Scientist: The target is a DUF4440 domain-containing protein from Psychromicrobium lacuslunae, or possibly one domain of it, and the binder is a nanobody.

Target sequence: MSAVVERFLSAFVSGTEAAQRAELLREVLLPEAIIVRTCGQQPAIYSVEEFIAPRIELLSSGRFENFREWLVSSQIEVFGDIAQAWCRYSKSWTEAGEEHLEHGMKTVHLIRTGDEWRISAMAWDDERSGLKIPDFQPRDPAIA

Starting nanobody: EVQLVESGGGLVQAGGSLRLSCVASGIIVKKNVVAWYRQPPGNERDWVATIFKKYKSVADSVKGRFTVSRDNAKNTLYLQMNSLEPEDTATYYCWDIDHNIWGQGTLVTVSS

Predicted starting complex, target first:
């Protein structure tokens, strides 16, 4: 399951490869998958193609250099042919000569069809003023 | 072509240490997202550690025991494994995520 989430994250690269790498999203997402962004705003709900197209456009625009996302931690629960992943991820890019680093959380639902795990739903939110990523480790009750 | 070659696996007693190497050719690993995964016998591959530029992360199950690092001059990724336990027994793979290239794996067996 972690490898499926890493493949999903690896699809987001800047530059001329953006459209080619986005094909990975169609490999790891069920065609009927639901993707939701909250990020401090009203939830934006996407079908797969509604999710992909604007991201290709943005990442191939020339605004961002060396855009990457990667897994920082994951907690995965599996029962039969269903799974969920609670993931901390990071993303980095250069814009106007400045390096940016941001962190977020993804909740990912996965279904096994045949011998493959594919994403049936995901949602994400990112760190911002007043919202910090919870420690992936169990919290110390005295500090929480 | 791009190749990743792991080495340094072997049989070790519990509590021991090993250092795995992943030598890359055809790419420069300092610019890529590269990870260590492991496959315990009869199980799926599990994430162990990731490195990208100066950013490093390790799975909770190995935090404090395993360290990922990179030698840019040798184009080599390392996994330092300390305080090994029998549940660390697995085939260890490096993965260049940007190129979707896996190494062949190196077997680590931890005896009790």

Where is the site?

Colleague: It spans a helix near the target's N-terminus and neighbouring strands, which the nanobody meets with its CDR loops and part of its framework. Numbering runs sequentially along each chain, with no antibody scheme. All the structures and binding outcomes here are computer predictions, not measurements.

Scientist: The first trial makes three binder swaps: Tyr55 to Arg and Ser57 to Trp in CDR2, and Asn100 to Glu in CDR3. On the target, Tyr55 lies against Trp70 and Leu101 and hydrogen-bonds to Glu99, Ser57 bonds to Leu71's backbone and touches Val72, and Asn100 meets Arg7. Should I prioritize this variant?

Colleague: No, predicted binding falls sharply, and no reliable complex emerges. Losing the tyrosine ring or crowding the strand with tryptophan could be responsible, but the swaps can't be separated. The starting design remains the parent sequence, the best so far, on which each trial builds.

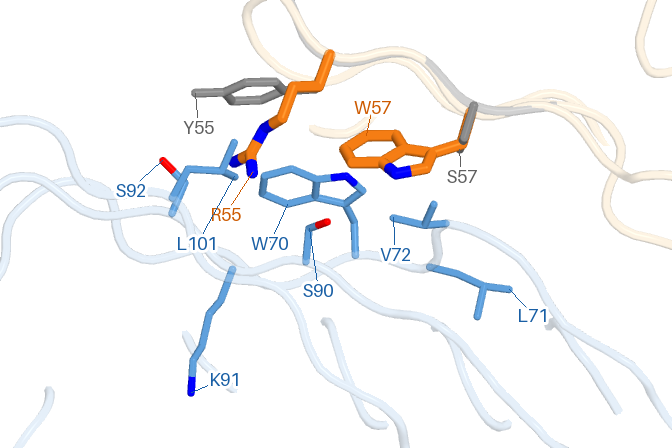
Tyr55 to Arg and Ser57 to Trp near target Trp70, Leu71 and Leu101, with old side chains gray, new ones orange and target residues blue. These views use one predicted model apiece and draw its polar contacts as dashes; the description keeps to bonds found in a majority of the models.

Scientist: Binder Thr50, in CDR2, hydrogen-bonds to target Glu6 and rests against Trp70. How does Thr50 to Ile fare against the parent sequence?

Colleague: Far worse, by prediction, with no dependable placement. Isoleucine keeps the branched shape but is larger and lacks the hydroxyl, so the bond to Glu6 probably matters.

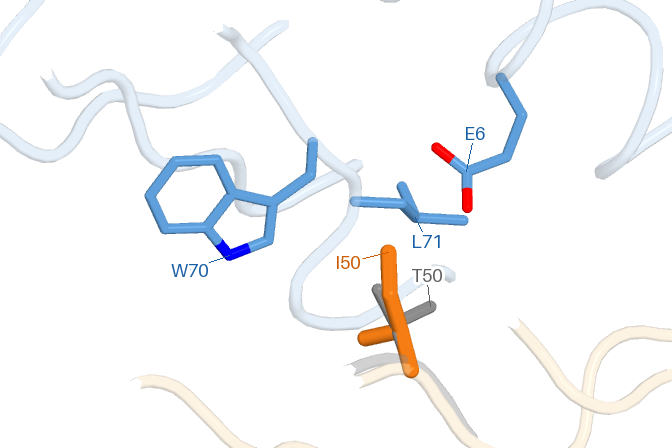
Thr50 to Ile beside target Glu6, Trp70 and Leu71.

Scientist: Take Phe52 to Met, Val58 to Leu and Ile97 to Trp. In CDR2, Phe52 sits against target Arg68 and Trp70 while Val58 grazes Val72; in CDR3, Ile97 contacts Glu6. How does predicted binding shift, if at all?

Colleague: Steeply downward, and the pose becomes uncertain. Tryptophan may be too bulky beside the target helix, though either other swap could contribute.

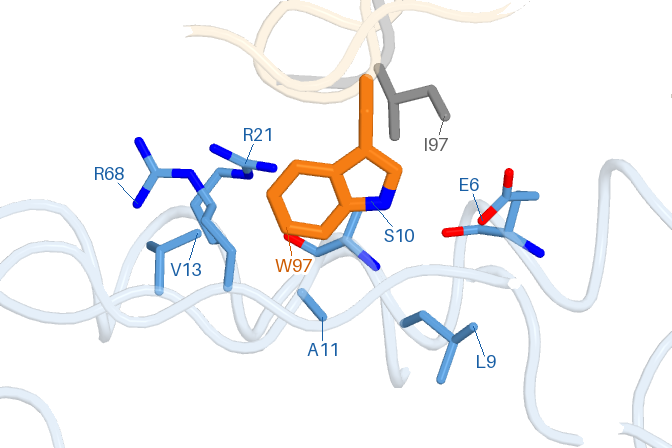
Ile97 to Trp among target Glu6, Ser10, Val13 and Arg21.

Scientist: What about Thr50 to Trp, Ser57 to Ile and Trp95 to Ile? Thr50 and Ser57 bond to target Glu6 and Leu71 respectively, and CDR3's Trp95 covers Ala3, Glu6 and Arg7. Does that strengthen or weaken the modelled complex?

Colleague: It weakens it greatly, leaving no trustworthy structure. Both hydroxyls and a broad ring disappear together, so there are several plausible causes.

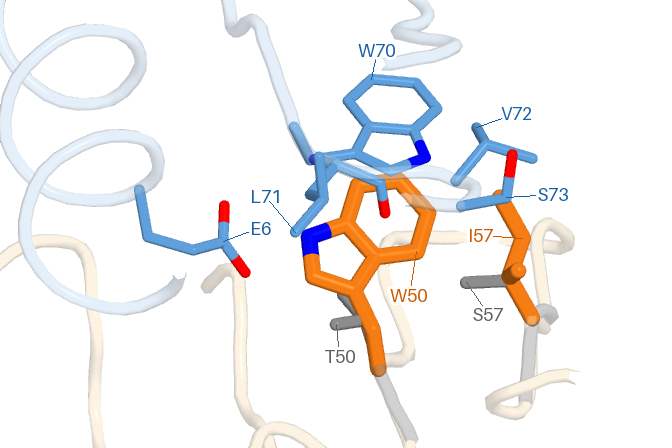
Thr50 to Trp and Ser57 to Ile near target Glu6, Trp70, Leu71 and Val72.

Scientist: Does Ile97 to Phe alone, at the contact with target Glu6, sacrifice predicted binding strength?

Colleague: Yes, heavily, and the nanobody finds no convincing position. I infer that there is little room for a rigid aromatic ring against this helix, which would fit the earlier tryptophan variant too.

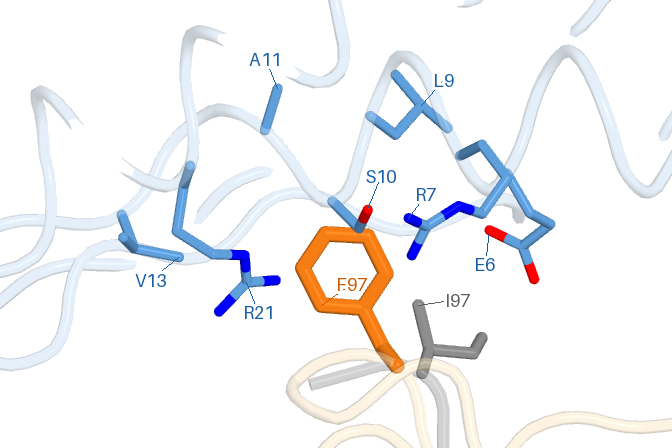
Ile97 to Phe beside target Glu6, Arg7 and Ser10.

Scientist: Another trial combines Tyr55 to Thr, Ser57 to Thr and Asp98 to Thr. The first two positions contact the target around Trp70 and Leu71, while Asp98, in CDR3, leans on Arg68 and forms a salt bridge with it. Is this variant expected to bind more tightly?

Colleague: No, predicted binding is much weaker, without a settled pose. Threonine offers neither tyrosine's reach nor aspartate's charge, and either loss might explain it.

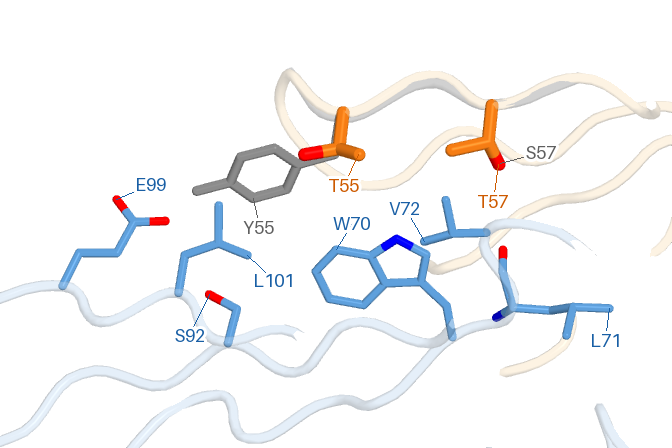
Tyr55 to Thr and Ser57 to Thr near target Trp70, Leu71, Glu99 and Leu101.

Scientist: Should I prioritize Phe52 to His, changing the ring that lies against target Arg68 and Trp70?

Colleague: There's no particular reason to; predicted binding is about the same. Histidine keeps both contacts and adds a hydrogen bond to target Ser92, while framework Glu44 loses its bond to target Trp117. The gain and loss may offset each other. The parent sequence keeps Phe52.

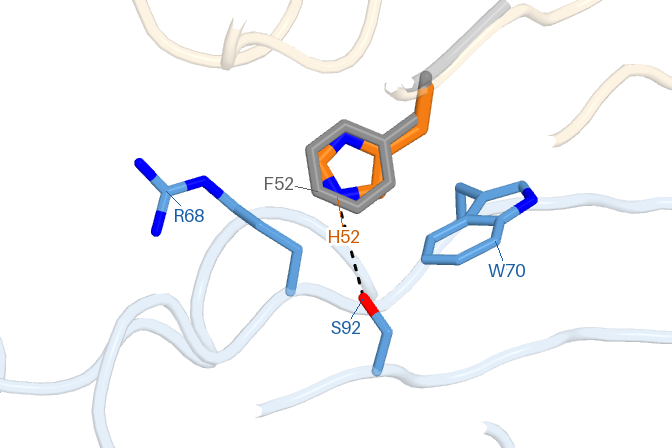
Phe52 to His with target Arg68, Trp70 and Ser92.

Scientist: Binder Asn100 rests against target Arg7. How does Asn100 to Gln compare with the parent sequence?

Colleague: It is predicted to fare much worse, with no secure placement. Glutamine carries the same amide one carbon farther out, so the fit may be sensitive to length, but the contacts don't explain so large a drop.

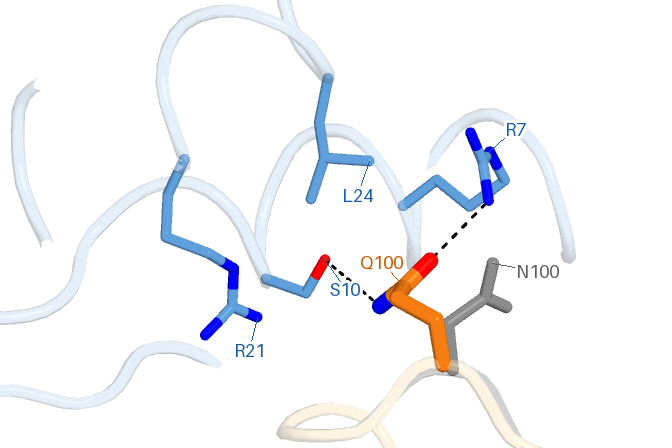
Asn100 to Gln near target Arg7, Ser10 and Arg21.

Scientist: Asp98 to Tyr replaces the binder's salt-bridge partner for target Arg68. Which way does predicted binding move?

Colleague: A long way down, and no clear complex forms. Tyrosine can stack against arginine in principle, but here that apparently can't substitute for a compact negative charge.

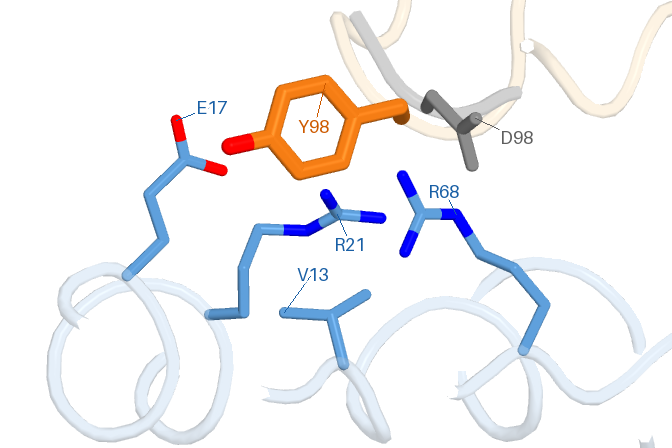
Asp98 to Tyr among target Val13, Glu17, Arg21 and Arg68.

Scientist: And Asp98 to Asn, at that same salt bridge? Does it strengthen or weaken the predicted complex?

Colleague: It weakens it severely, again leaving the pose unresolved. Asparagine is nearly the same size and shape but neutral, which points to the charge itself as what the target's Arg68 needs.

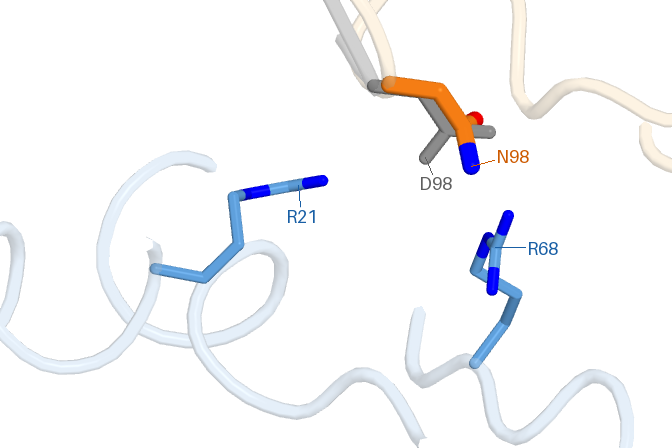
Asp98 to Asn with target Arg21 and Arg68.

Scientist: Consider Lys53 to Arg and Lys56 to Thr in CDR2, with Ile97 to Val. Lys53 forms a salt bridge with target Glu99, Lys56 has no lasting target contact, and Ile97 touches Glu6. Is any predicted strength sacrificed?

Colleague: No, predicted strength improves, and this becomes the parent sequence. Arg53 keeps the salt bridge, Thr56 makes no lasting contact either, and Val97 still meets Glu6. Binder Asp98 now pairs with target Arg21 as well as Arg68. Perhaps the smaller valine lets CDR3 settle against the helix, but no swap can take the credit alone.

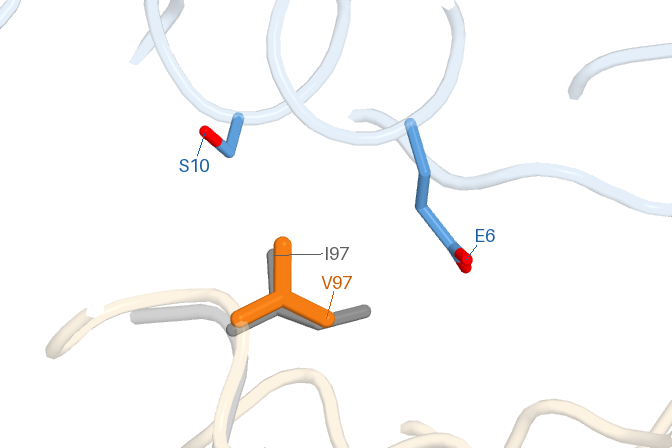
Ile97 to Val beside target Glu6 and Ser10.

Scientist: From that parent sequence, take Phe52 to Val, Arg53 back to Lys and Asp98 to Lys. Phe52 contacts target Arg68 and Trp70, Arg53 pairs with Glu99, and Asp98 with both arginines. Is the modelled binding tighter?

Colleague: No, it is predicted to be far weaker, with no credible arrangement. Lys98 would bring a positive charge up to those arginines, making repulsion a likely cause, although the other swaps aren't tested separately.

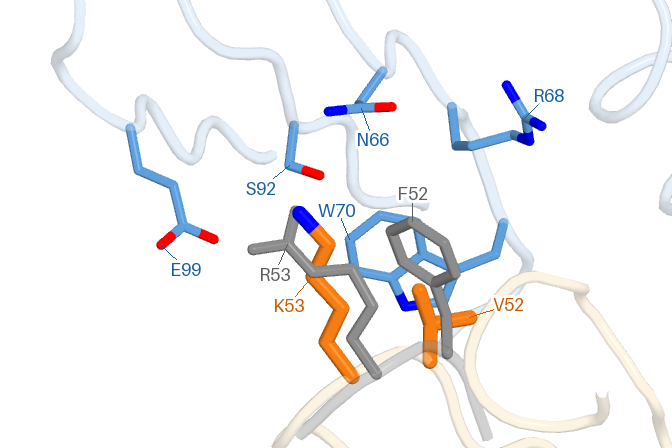
Phe52 to Val and Arg53 to Lys near target Asn66, Arg68, Trp70 and Glu99.

Scientist: Should I prioritize Asp98 to Ile, where the aspartate bridges target Arg21 and Arg68?

Colleague: No, expected binding drops a great deal, and the placement is unreliable. A hydrocarbon side chain would leave those charged groups without their partner.

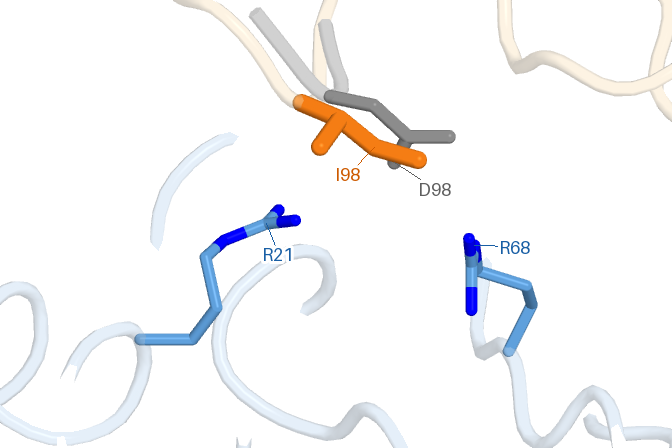
Asp98 to Ile with target Arg21 and Arg68.

Scientist: How does Asp98 to Ser fare, facing the same arginines?

Colleague: Far worse than the parent sequence in the prediction, with no well-defined complex. Serine is small and can hydrogen-bond, so avoiding bulk and staying polar seem insufficient without the charge.

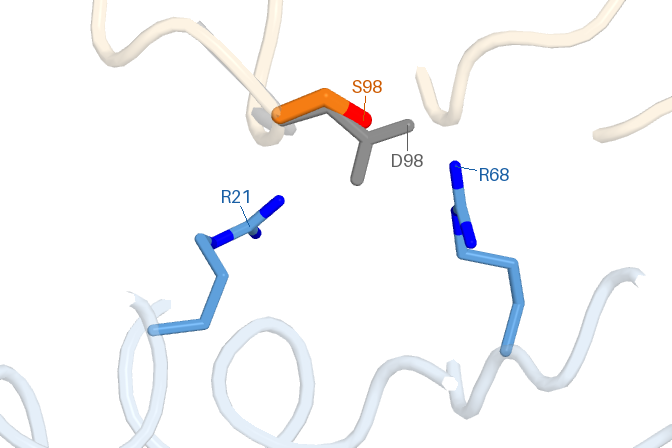
Asp98 to Ser with target Arg21 and Arg68.

Scientist: Now Tyr55 to Thr, Val58 to Ala and Asn100 to Ser. Tyr55 engages target Trp70, Leu101 and Glu99, Val58 brushes Val72, and Asn100 touches Arg7. Does predicted binding shift?

Colleague: It shifts far downward, and the nanobody adopts a different pose. Thr55 only skims Leu101, while Ala58 and Ser100 make no consistent target contact. Shortening all three side chains probably removes surface that holds the original orientation.

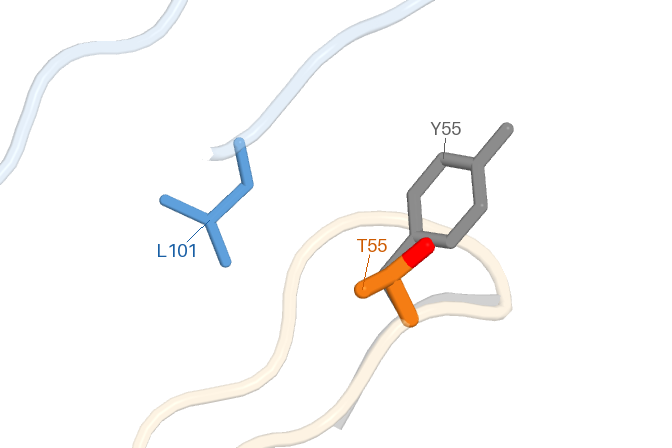
Tyr55 to Thr near target Leu101.

Scientist: What about Phe52 to Pro, Arg53 to Pro and Asp98 to Tyr? The old residues supply packing against target Arg68 and Trp70, and salt bridges to Glu99, Arg21 and Arg68. Is the modelled complex stronger or weaker?

Colleague: Much weaker, and no pose can be trusted. Asp98 to Tyr already has that predicted effect alone in the starting design. Adjacent prolines might also distort CDR2, but this trial can't show that.

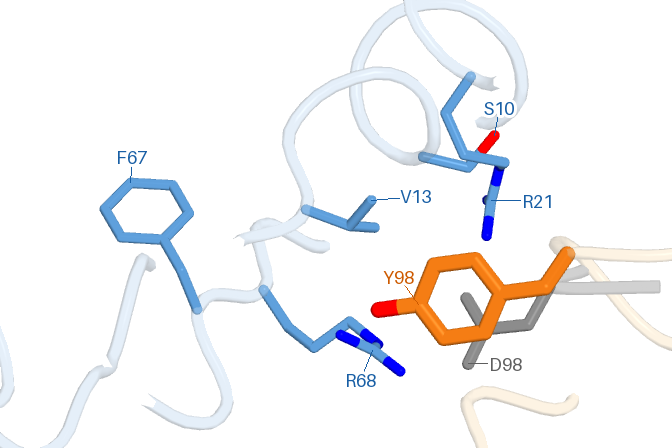
Asp98 to Tyr among target Ser10, Val13, Arg21 and Arg68.

Scientist: Take Thr50 to Leu, Trp95 to Leu and Asn100 to Asp. Thr50 bonds to target Glu6, Trp95 spans Ala3, Glu6 and Arg7, and Asn100 adjoins Arg7. Do they cost predicted binding strength?

Colleague: Yes, a lot, and the docking is uncertain. Aspartate might seem suited to Arg7, but any benefit could be masked by losing Thr50's hydroxyl and Trp95's ring.

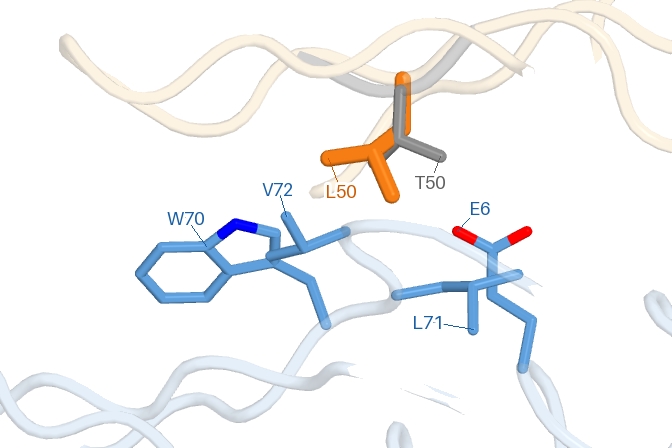
Thr50 to Leu near target Glu6, Trp70 and Leu71.

Scientist: With Phe52 to Ile alone, at the contact with target Arg68 and Trp70, is the binder expected to bind more tightly than the parent sequence?

Colleague: Yes, it is predicted to bind more tightly, and the swap is kept. Ile52 preserves both contacts. Binder Tyr55 gains packing with target Ser92 and Asp98 with Arg21, while Val33, in CDR1, loses touch with Arg68. Evidently a ring isn't required, and a compact hydrophobic side chain may let the neighbouring residues fit more closely.

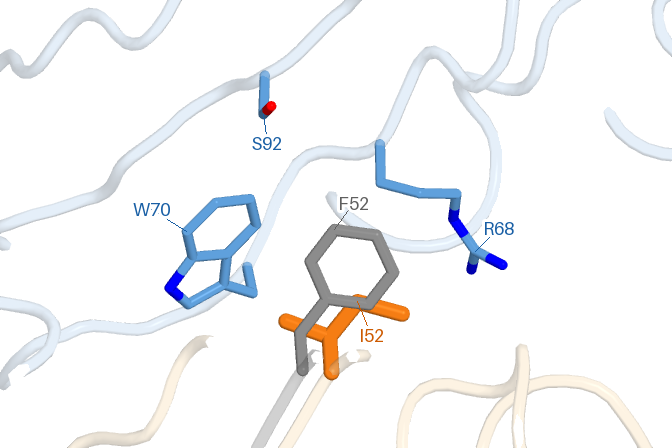
Phe52 to Ile with target Arg68, Trp70 and Ser92.

Scientist: Which design is best overall?

Colleague: That one, carrying Phe52 to Ile, Lys53 to Arg, Lys56 to Thr and Ile97 to Val. It is predicted to bind far better than the start, with a confidently modelled interface. In that structure, binder Arg53 hydrogen-bonds to target Asn66, and Lys54 provides the salt bridge to Glu99.

Final sequence: EVQLVESGGGLVQAGGSLRLSCVASGIIVKKNVVAWYRQPPGNERDWVATIIRKYTSVADSVKGRFTVSRDNAKNTLYLQMNSLEPEDTATYYCWDVDHNIWGQGTLVTVSS

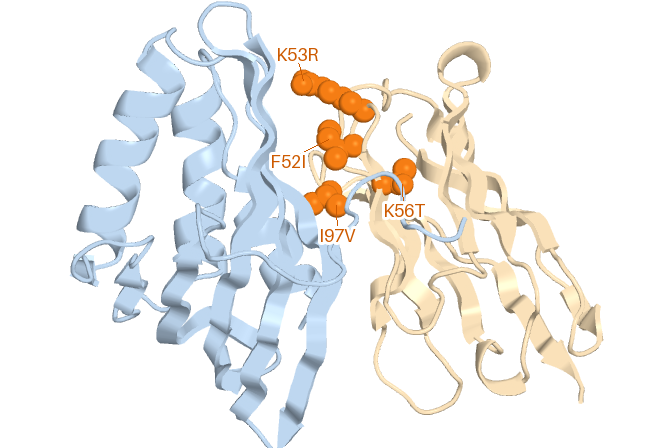
The whole final complex, with the target pale blue, the binder pale orange and side chains that differ from the start as orange spheres.

Scientist: So what does this target want from a binder?

Colleague: The predictions most clearly favor aspartate at binder position 98, facing target Arg21 and Arg68. They also favor threonine at 50, whose hydroxyl reaches Glu6, asparagine at 100 against Arg7, and isoleucine at 52 against Arg68 and Trp70. A small branched residue appears to suit 97, though valine is only tested alongside other swaps.

Binder Tyr55 over Trp70 and Leu101, Ser57 at Leu71's backbone and Trp95 on the helix look worth keeping, on the weaker evidence of combined swaps. Framework Tyr37, Trp47 and Asp60 also meet the target, at Ser2 and Ala3, Leu71 to Ser73, and Arg88 respectively, but are never varied.

The predictions argue against removing the negative charge at 98, trading the hydroxyl at 50 for a larger hydrophobic group, putting an aromatic ring at 97, or lengthening Asn100 to glutamine.